# Nanobody design against a putative MobA-like protein

Target, a putative MobA-like protein from Beggiatoa (possibly one domain of it): MHITGILLAAGQSQRFGSPKLRHILPQQQLPLILASAQILQPWVKQLLVVVRPDDIELQRLLTIAGYTYVICEASTLGMGHSLACGVQASATADAWLVALADMPFIQAQTIQRLVTHLENGVALVAPYYRGKRGHPVGFAHQFYTPLSQLTGDSGARAIIEAHITTLLPLHGDDKGILQDIDTIDDLPPA

Starting nanobody: QVQLVESGGGSVQPGGSLRLSCVVSGYTSGINGEGWFRQVPGKGLEWVSGIIRSDGDTYYADSVKGRFTISQDNAKNTVYLQMNSLKPEDTAMYYCAAFIREEGYNIIRAYWGKGTQVTVSS

This is the structural model for those sequences.
């Protein structure tokens, strides 16, 4: 089974005050984007990082770090456009694992569980921590058309909610599925 | 078809030097950059060094700075890794990668070689 990871990295860093995705995380000793990418990379057939066209330094970092990336011209119009770009670039995938680039704390066990269920034919799967749905979210190929047609800024939320009775919730203890870095105060201490 | 062929690996004693080469062929669009990676059995892939073709900027992992030098020869479509002052912990399979824009799309895809073994031991 060919599972493609999509790492959404086309957002702006307005509230962070600097290029968030290139900020070095002190414990991992890696830029934020690379810490997020390395959690996913071992578990997927390919990983596509979706970037905006004007983020030349991020594109350069991804090149030297060995990651394939998709330059999404429409990404400034919202996260739905970014996700559609990644899905369209991987139309032959059997499933997608959709993740956010600012979430470096997800445990590898969580990724492994998501991939295992996709490989077993689950159509829609997401991790849960204390009753709250987190990231990444797994989509089987039957979601190609609605994912590839996404617009706006809400990402895949409407698709997930329209298919909530199909969703397999994976309950566990990984709070990292809810932890993003949005401001400099979200960083762990040195 | 894009092909990457590494060469120059082998066995060397600690403190020795090796020069790795990677020839890239079969591409139809320009190469955006190249890199070297390594893998010890039972561990994940580790980035070693990278070079950006447009301006020649080079980057190194902290573990190899000052000992390794990446360079390129655009006329021969070859990227090199000069490895000096080698240590036993540098023992690994070394892979080159090239980052190529896919024709007609906005995808910069990483392509990988099959690797060349470097062994540093007494």
């Amino acid at each position: 089974m060919h599972i493609t990871g999509i790492l959404l990295a086309a957002g702006q860093s307005q509230r962070f005050g600097s290029p968030k995705l290139r900020h070095i995380l002190p414990q991992q000793q890696l830029p934020l984007i690379l810490a997020s990418a390395q959690i996913l990379q071992p578990w997927v057939k390919q990983l596509l990082v979706v970037v905006r066209p004007d983020d030349i330094e991020l594109q350069r970092l991804l090149t030297i770090a060995g990651y394939t990336y998709v330059i999404c011209e429409a990404s400034t119009l919202g996260m739905g456009h970014s996700l559609a770009c990644g899905v369209q670039a991987s139309a032959t995938a059997d499933a997608w694992l959709v993740a956010l680039a600012d979430m470096p704390f997800i445990q590898a066990q969580t990724i492994q569980r998501l991939v295992t269920h996709l490989e077993n034919g689950v159509a829609l799967v997401a991790p849960y921590y204390r009753g709250k749905r987190g990231h990444p979210v797994g989509f089987a190929h039957q979601f190609y058309t609605p994912l590839s047609q996404l617009t706006g800024d809400s990402g895949a939320r409407a698709i997930i909610e329209a298919h909530i009775t199909t969703l397999l919730p994976l309950h566990g203890d990984d709070k990292g599925i809810l932890q993003d870095i949005d401001t400099i105060d979200d960083l762990p201490p040195a | 078809q894009v092909q990457l062929v590494e060469s120059g690996g082998g066995s060397v004693q600690p403190g020795g030097s090796l020069r790795l080469s990677c020839v890239v062929s079969g591409y139809t669009s320009g190469i955006n950059g190249e890199g070297w990676f390594r893998q010890v059995p039972g561990k994940g892939l580790e980035w070693v060094s990278g070079i950006i073709r447009s301006d020649g900027d080079t980057y190194y992992a902290d573990s190899v700075k000052g000992r390794f030098t990446i360079s390129q020869d655009n006329a021969k479509n070859t990227v090199y890794l000069q490895m000096n002052s080698l240590k036993p912990e540098d023992t690994a399979m070394y892979y080159c990668a090239a980052f190529i824009r896919e024709e007609g799309y906005n995808i910069i895809r990483a392509y990988w070689g099959k690797g060349t073994q470097v062994t540093v031991s007494s």

Numbering runs sequentially along each chain, without an antibody scheme. Every structure and outcome here is computed; none comes from a binding measurement.

The site spans a target helix (Arg60 to Ala65), a loop (Gly66 to Thr68) and a strand (Tyr69 to Ile71), with Gln46 and Ala89 alongside. The nanobody's CDR2 and framework cover the helix, while CDR3 pairs with the strand through backbone hydrogen bonds. All changes are in the nanobody, and the starting design is the first running best.

## Design 1

Q: Does R109N, in CDR3, do anything to binding?

A: Yes, it is predicted to weaken it greatly. Arg109 hydrogen-bonds to target Gln46 and rests against target Thr68. With the shorter Asn, the nanobody cannot be placed reliably, so its contacts are unknown.

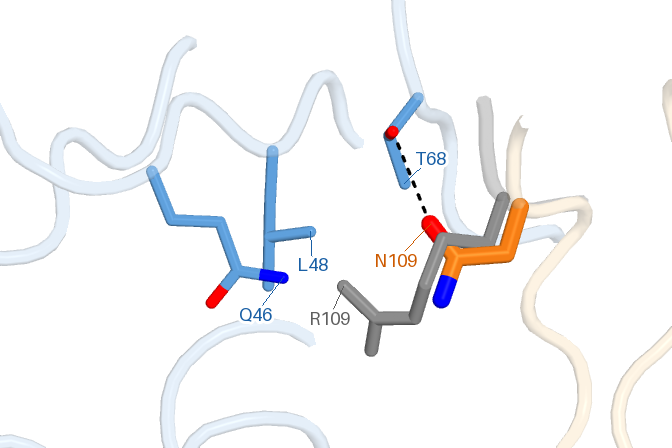
R109N near target Gln46, Leu48 and Thr68, with the old side chain gray, the new one orange and target residues blue. In every panel, a dashed line is a polar contact in that particular model; the text goes by what most predictions agree on, which may be fewer bonds.

## Design 2

Q: Which way does affinity move with R109Y?

A: Sharply downward, in the prediction. Again the binding arrangement is uncertain. A stiff ring probably cannot replace Arg's flexible reach to target Gln46.

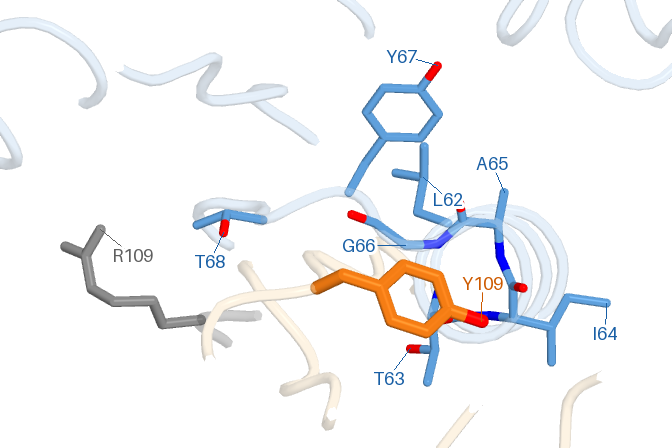
R109Y laid onto the earlier design's pose, near target Leu62 through Thr68.

## Design 3

Q: Suppose we introduce R109Q. What happens to binding?

A: Predicted binding decreases. Gln109 hydrogen-bonds to target Thr68 instead of Gln46, and nanobody Ile107 gains contact with target Val70. Arg's length or charge seems to matter, and it stays.

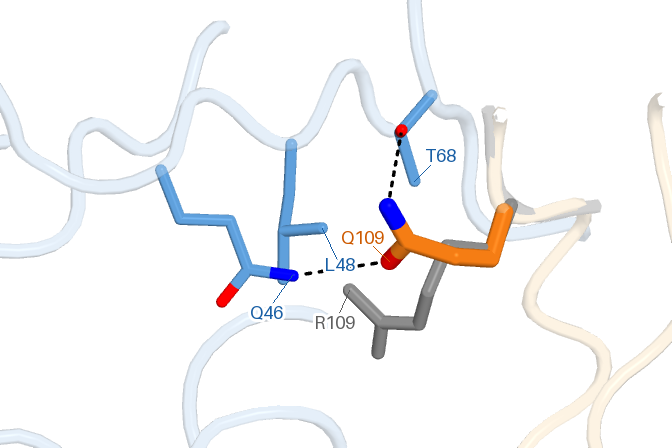
R109Q near target Gln46, Leu48 and Thr68.

## Design 4

Q: What is the net effect of A110P, in CDR3?

A: A predicted gain in binding. Pro gives up Ala's backbone hydrogen bond to target Thr68 and nestles against that residue instead, while nanobody Ile108 gains contact with target Ile71. The ring may steady CDR3. This becomes the running best.

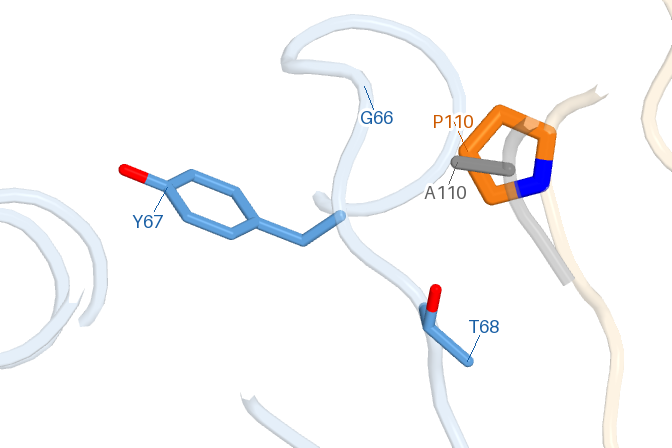
A110P near target Gly66, Tyr67 and Thr68.

## Design 5

Q: Does F99W, in CDR3, affect binding?

A: Yes, it weakens modelled binding greatly. Trp keeps Phe's contacts with target Thr63 and Gly66 and adds a hydrogen bond to the target's Tyr67 backbone. Nanobody Asn32 also bonds to target Tyr69. These gains do not explain the loss; the larger ring may crowd the site.

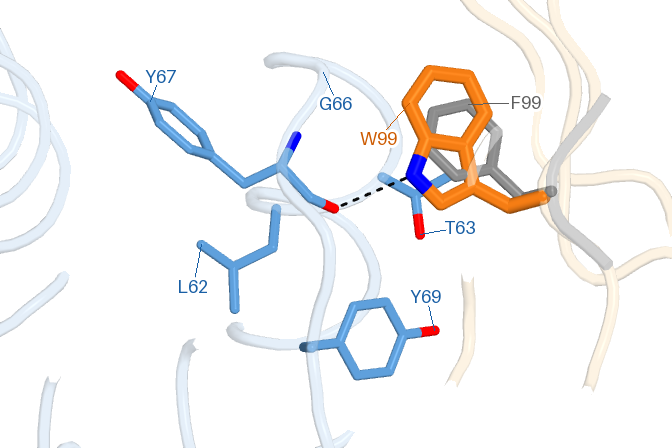
F99W near target Thr63, Gly66, Tyr67 and Tyr69.

## Design 6

Q: Which way does affinity move with Y105H, in CDR3?

A: Predicted affinity stays about level. Tyr105 leans on target Ala89, whereas His finds no lasting partner, so that contact seems to contribute little. Tyr stays.

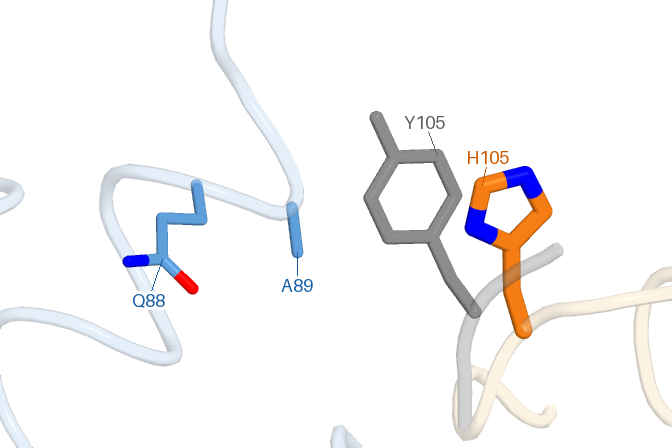
Y105H near target Gln88 and Ala89.

## Design 7

Q: If we introduce P110T, what happens?

A: Computed binding falls steeply. Pro sits against target Thr68, but Thr only grazes the target loop. Nanobody Phe99 loses target Gly66, although Ile107 gains target Val70. A branched, polar side chain apparently fits this loop poorly.

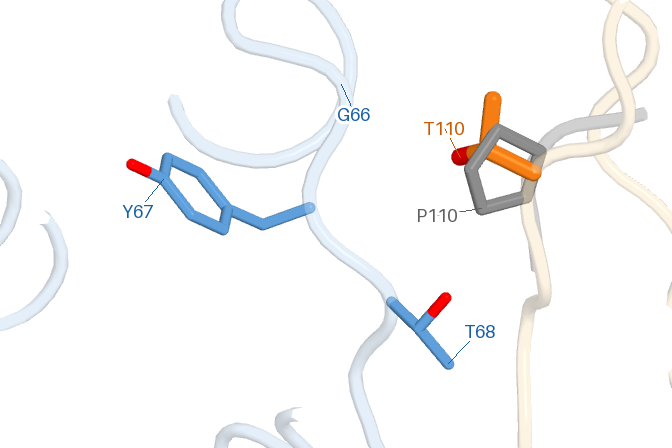
P110T near target Gly66, Tyr67 and Thr68.

## Design 8

Q: What is the net effect of P110G?

A: A predicted loss in binding. Gly hardly reaches target Thr68, though nanobody Ile52 gains contact with target Thr63. Pro probably supplies both a packing surface and rigidity, and it stays.

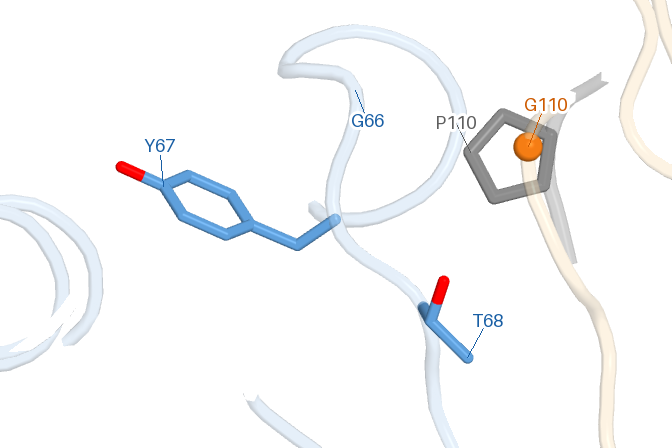
P110G near target Gly66, Tyr67 and Thr68.

## Design 9

Q: Do E34Y in CDR1, and R101H and I108V in CDR3, together do anything to binding?

A: Yes, they are predicted to strengthen it. Neither Glu nor Tyr at 34 holds a target contact, and His101 brushes target Ile71 where Arg had no stable partner. Val108 keeps Ile's backbone bond and packing with target Tyr69 but loses Ile71. This comparison cannot divide the credit. All three changes enter the running best.

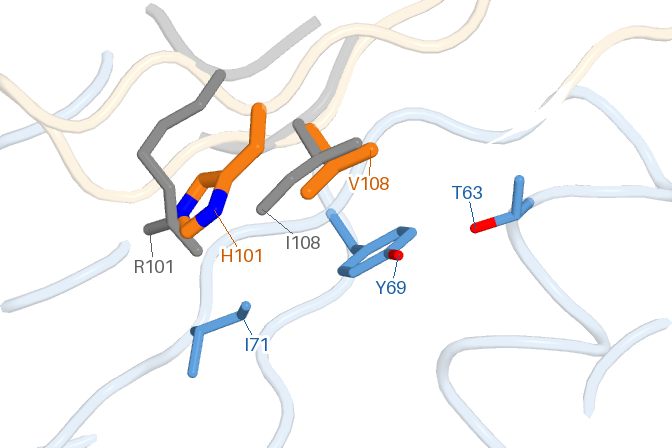
I108V and R101H near target Thr63, Tyr69 and Ile71.

## Design 10

Q: Which way does affinity move with V108I?

A: Downward, by prediction. Ile regains target Ile71 and keeps both interactions with target Tyr69, so the contacts do not explain the drop. This reversal isolates position 108: with Tyr34 and His101 present, the smaller Val is favored, and it stays.

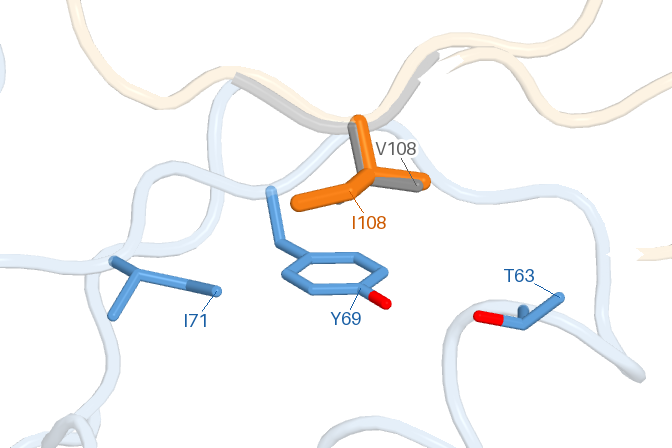
V108I near target Thr63, Tyr69 and Ile71.

## Design 11

Q: Suppose we introduce N106V, in CDR3. What happens?

A: Expected binding drops sharply. Both residues pair backbone to backbone with target Ile71, but Asn makes a second hydrogen bond to that backbone. Val loses it and shifts its packing from target Ile71 to Val70. Asn's amide likely helps secure the strand pairing.

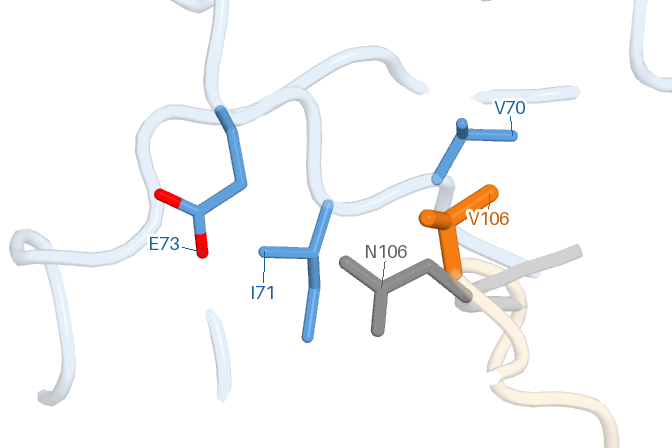
N106V near target Val70, Ile71 and Glu73.

## Design 12

Q: What is the net effect of N32R, in CDR1?

A: A gain in modelled binding. Asn only skims target Tyr69, whereas Arg hydrogen-bonds to Gln59 on the target helix, probably thanks to its longer reach. Arg32 joins the running best.

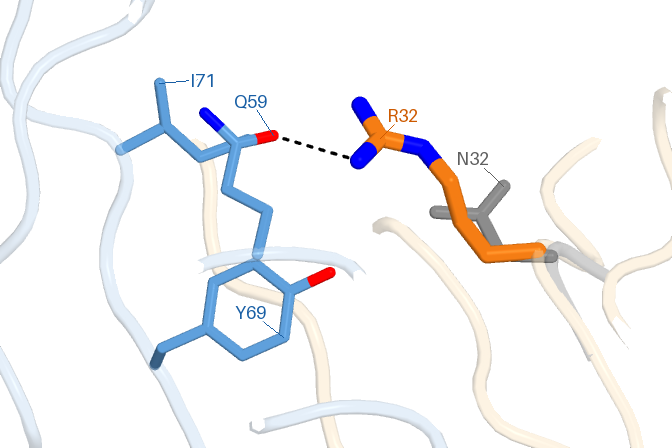
N32R near target Gln59, Tyr69 and Ile71.

## Design 13

Q: Does I107Y, in CDR3, affect binding?

A: Yes, predicted binding is much weaker. Tyr lies against target Thr68 and Val70 as Ile does, but nanobody Arg109 loses its bond to target Gln46. The bulky ring may displace that neighbor.

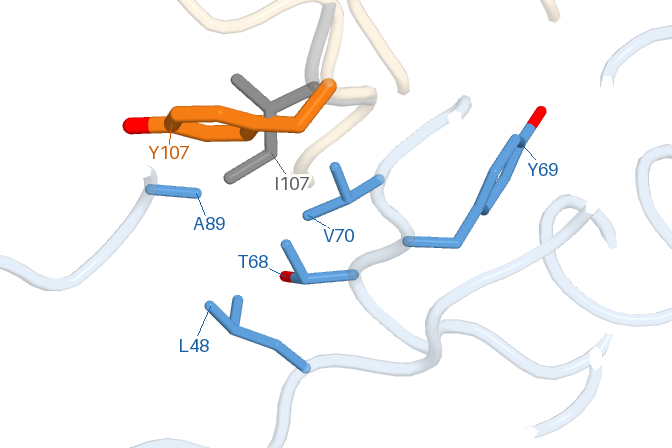
I107Y near target Leu48, Thr68, Val70 and Ala89.

## Design 14

Q: Which way does affinity move with D57Q in CDR2, plus Y105V and N106L in CDR3?

A: Far downward, as computed. Neutral Gln57 loses Asp's salt bridge to target Arg60, Val105 loses Tyr's contacts with target Gln88 and Ala89, and Leu106 lacks Asn's second bond to target Ile71. Nanobody Arg32 and Tyr59 also lose hydrogen bonds to target Gln59 and Arg60, respectively. No single change can be assigned the loss.

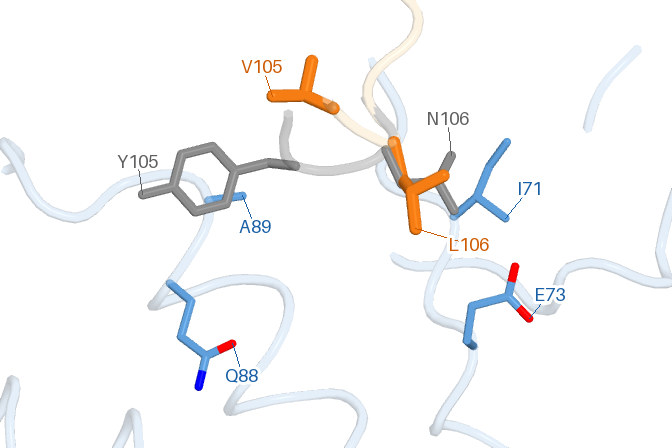
N106L and Y105V near target Ile71, Glu73, Gln88 and Ala89.

## Design 15

Q: If we introduce F99Y, what happens?

A: Predicted binding is about unchanged. Tyr meets target Thr63 and Gly66 as Phe does, while nanobody Pro110 loses contact with target Thr68. The hydroxyl brings no evident benefit, and Phe stays.

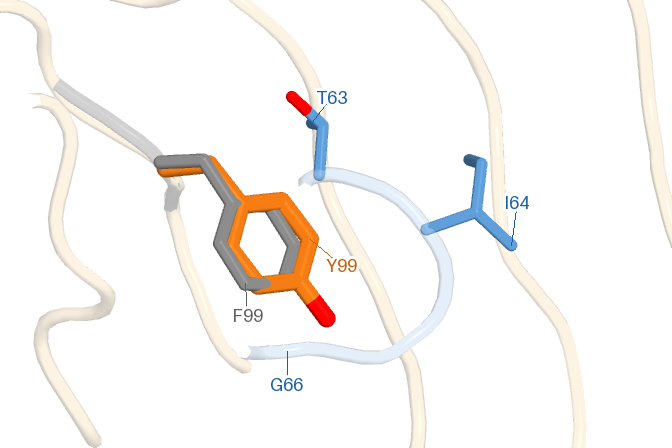
F99Y near target Thr63, Ile64 and Gly66.

## Design 16

Q: What is the net effect of F99A?

A: A predicted gain in binding. Ala keeps target Thr63 and gives up Gly66. Elsewhere, nanobody Arg32 bonds to target Tyr69, Phe37 meets target Ala65, and Ile52 meets target Thr63. Removing the ring may let the surfaces settle together, consistent with Trp faring poorly and Tyr matching Phe. This becomes the running best.

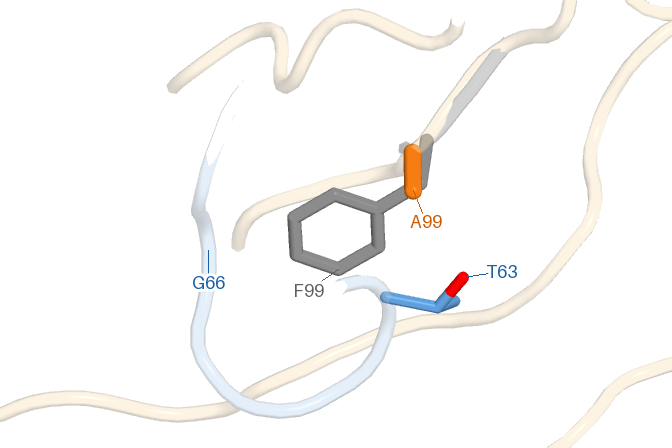
F99A near target Thr63 and Gly66.

## The best design

Design 16 is best overall, carrying N32R, E34Y, F99A, R101H, I108V and A110P. It is predicted to bind far better than the start, with a confidently modelled interface.

Final sequence: QVQLVESGGGSVQPGGSLRLSCVVSGYTSGIRGYGWFRQVPGKGLEWVSGIIRSDGDTYYADSVKGRFTISQDNAKNTVYLQMNSLKPEDTAMYYCAAAIHEEGYNIVRPYWGKGTQVTVSS

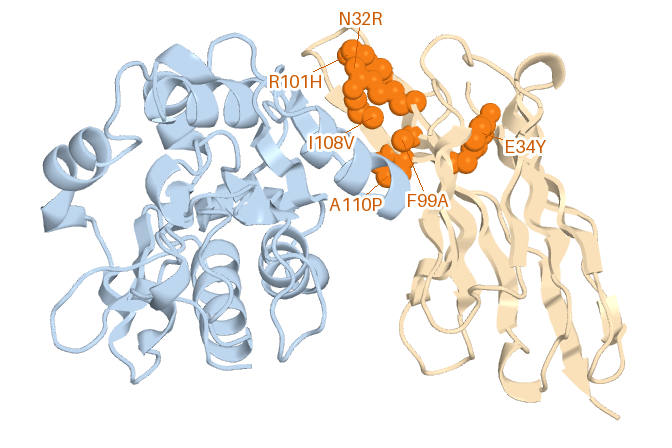
The final complex, target pale blue and nanobody pale orange, with side chains that differ from the start as orange spheres.

## What this target wants

Along the target strand, the predictions favor CDR3 backbone pairing, with Asn106's amide at target Ile71 and a compact Val108 at target Tyr69. They also favor long, positively charged side chains at two nanobody positions: Arg109 for target Gln46, and Arg32 for target Gln59 and Tyr69. A rigid Pro110 suits the target loop, and a small Ala99 suits target Thr63.

On the target helix, nanobody Asp55 and Asp57 form salt bridges with Arg60, while Phe37, Trp47, Ile52 and Tyr59 cover Thr63 to Ala65. None of these nanobody residues is tested alone, so their individual worth is unknown.

The predictions argue against Trp at nanobody position 99, Val at 106, Tyr at 107, Asn, Tyr or Gln at 109, and Thr or Gly at 110. At 99 and 108, they favor the smaller side chain even though it touches less of the target.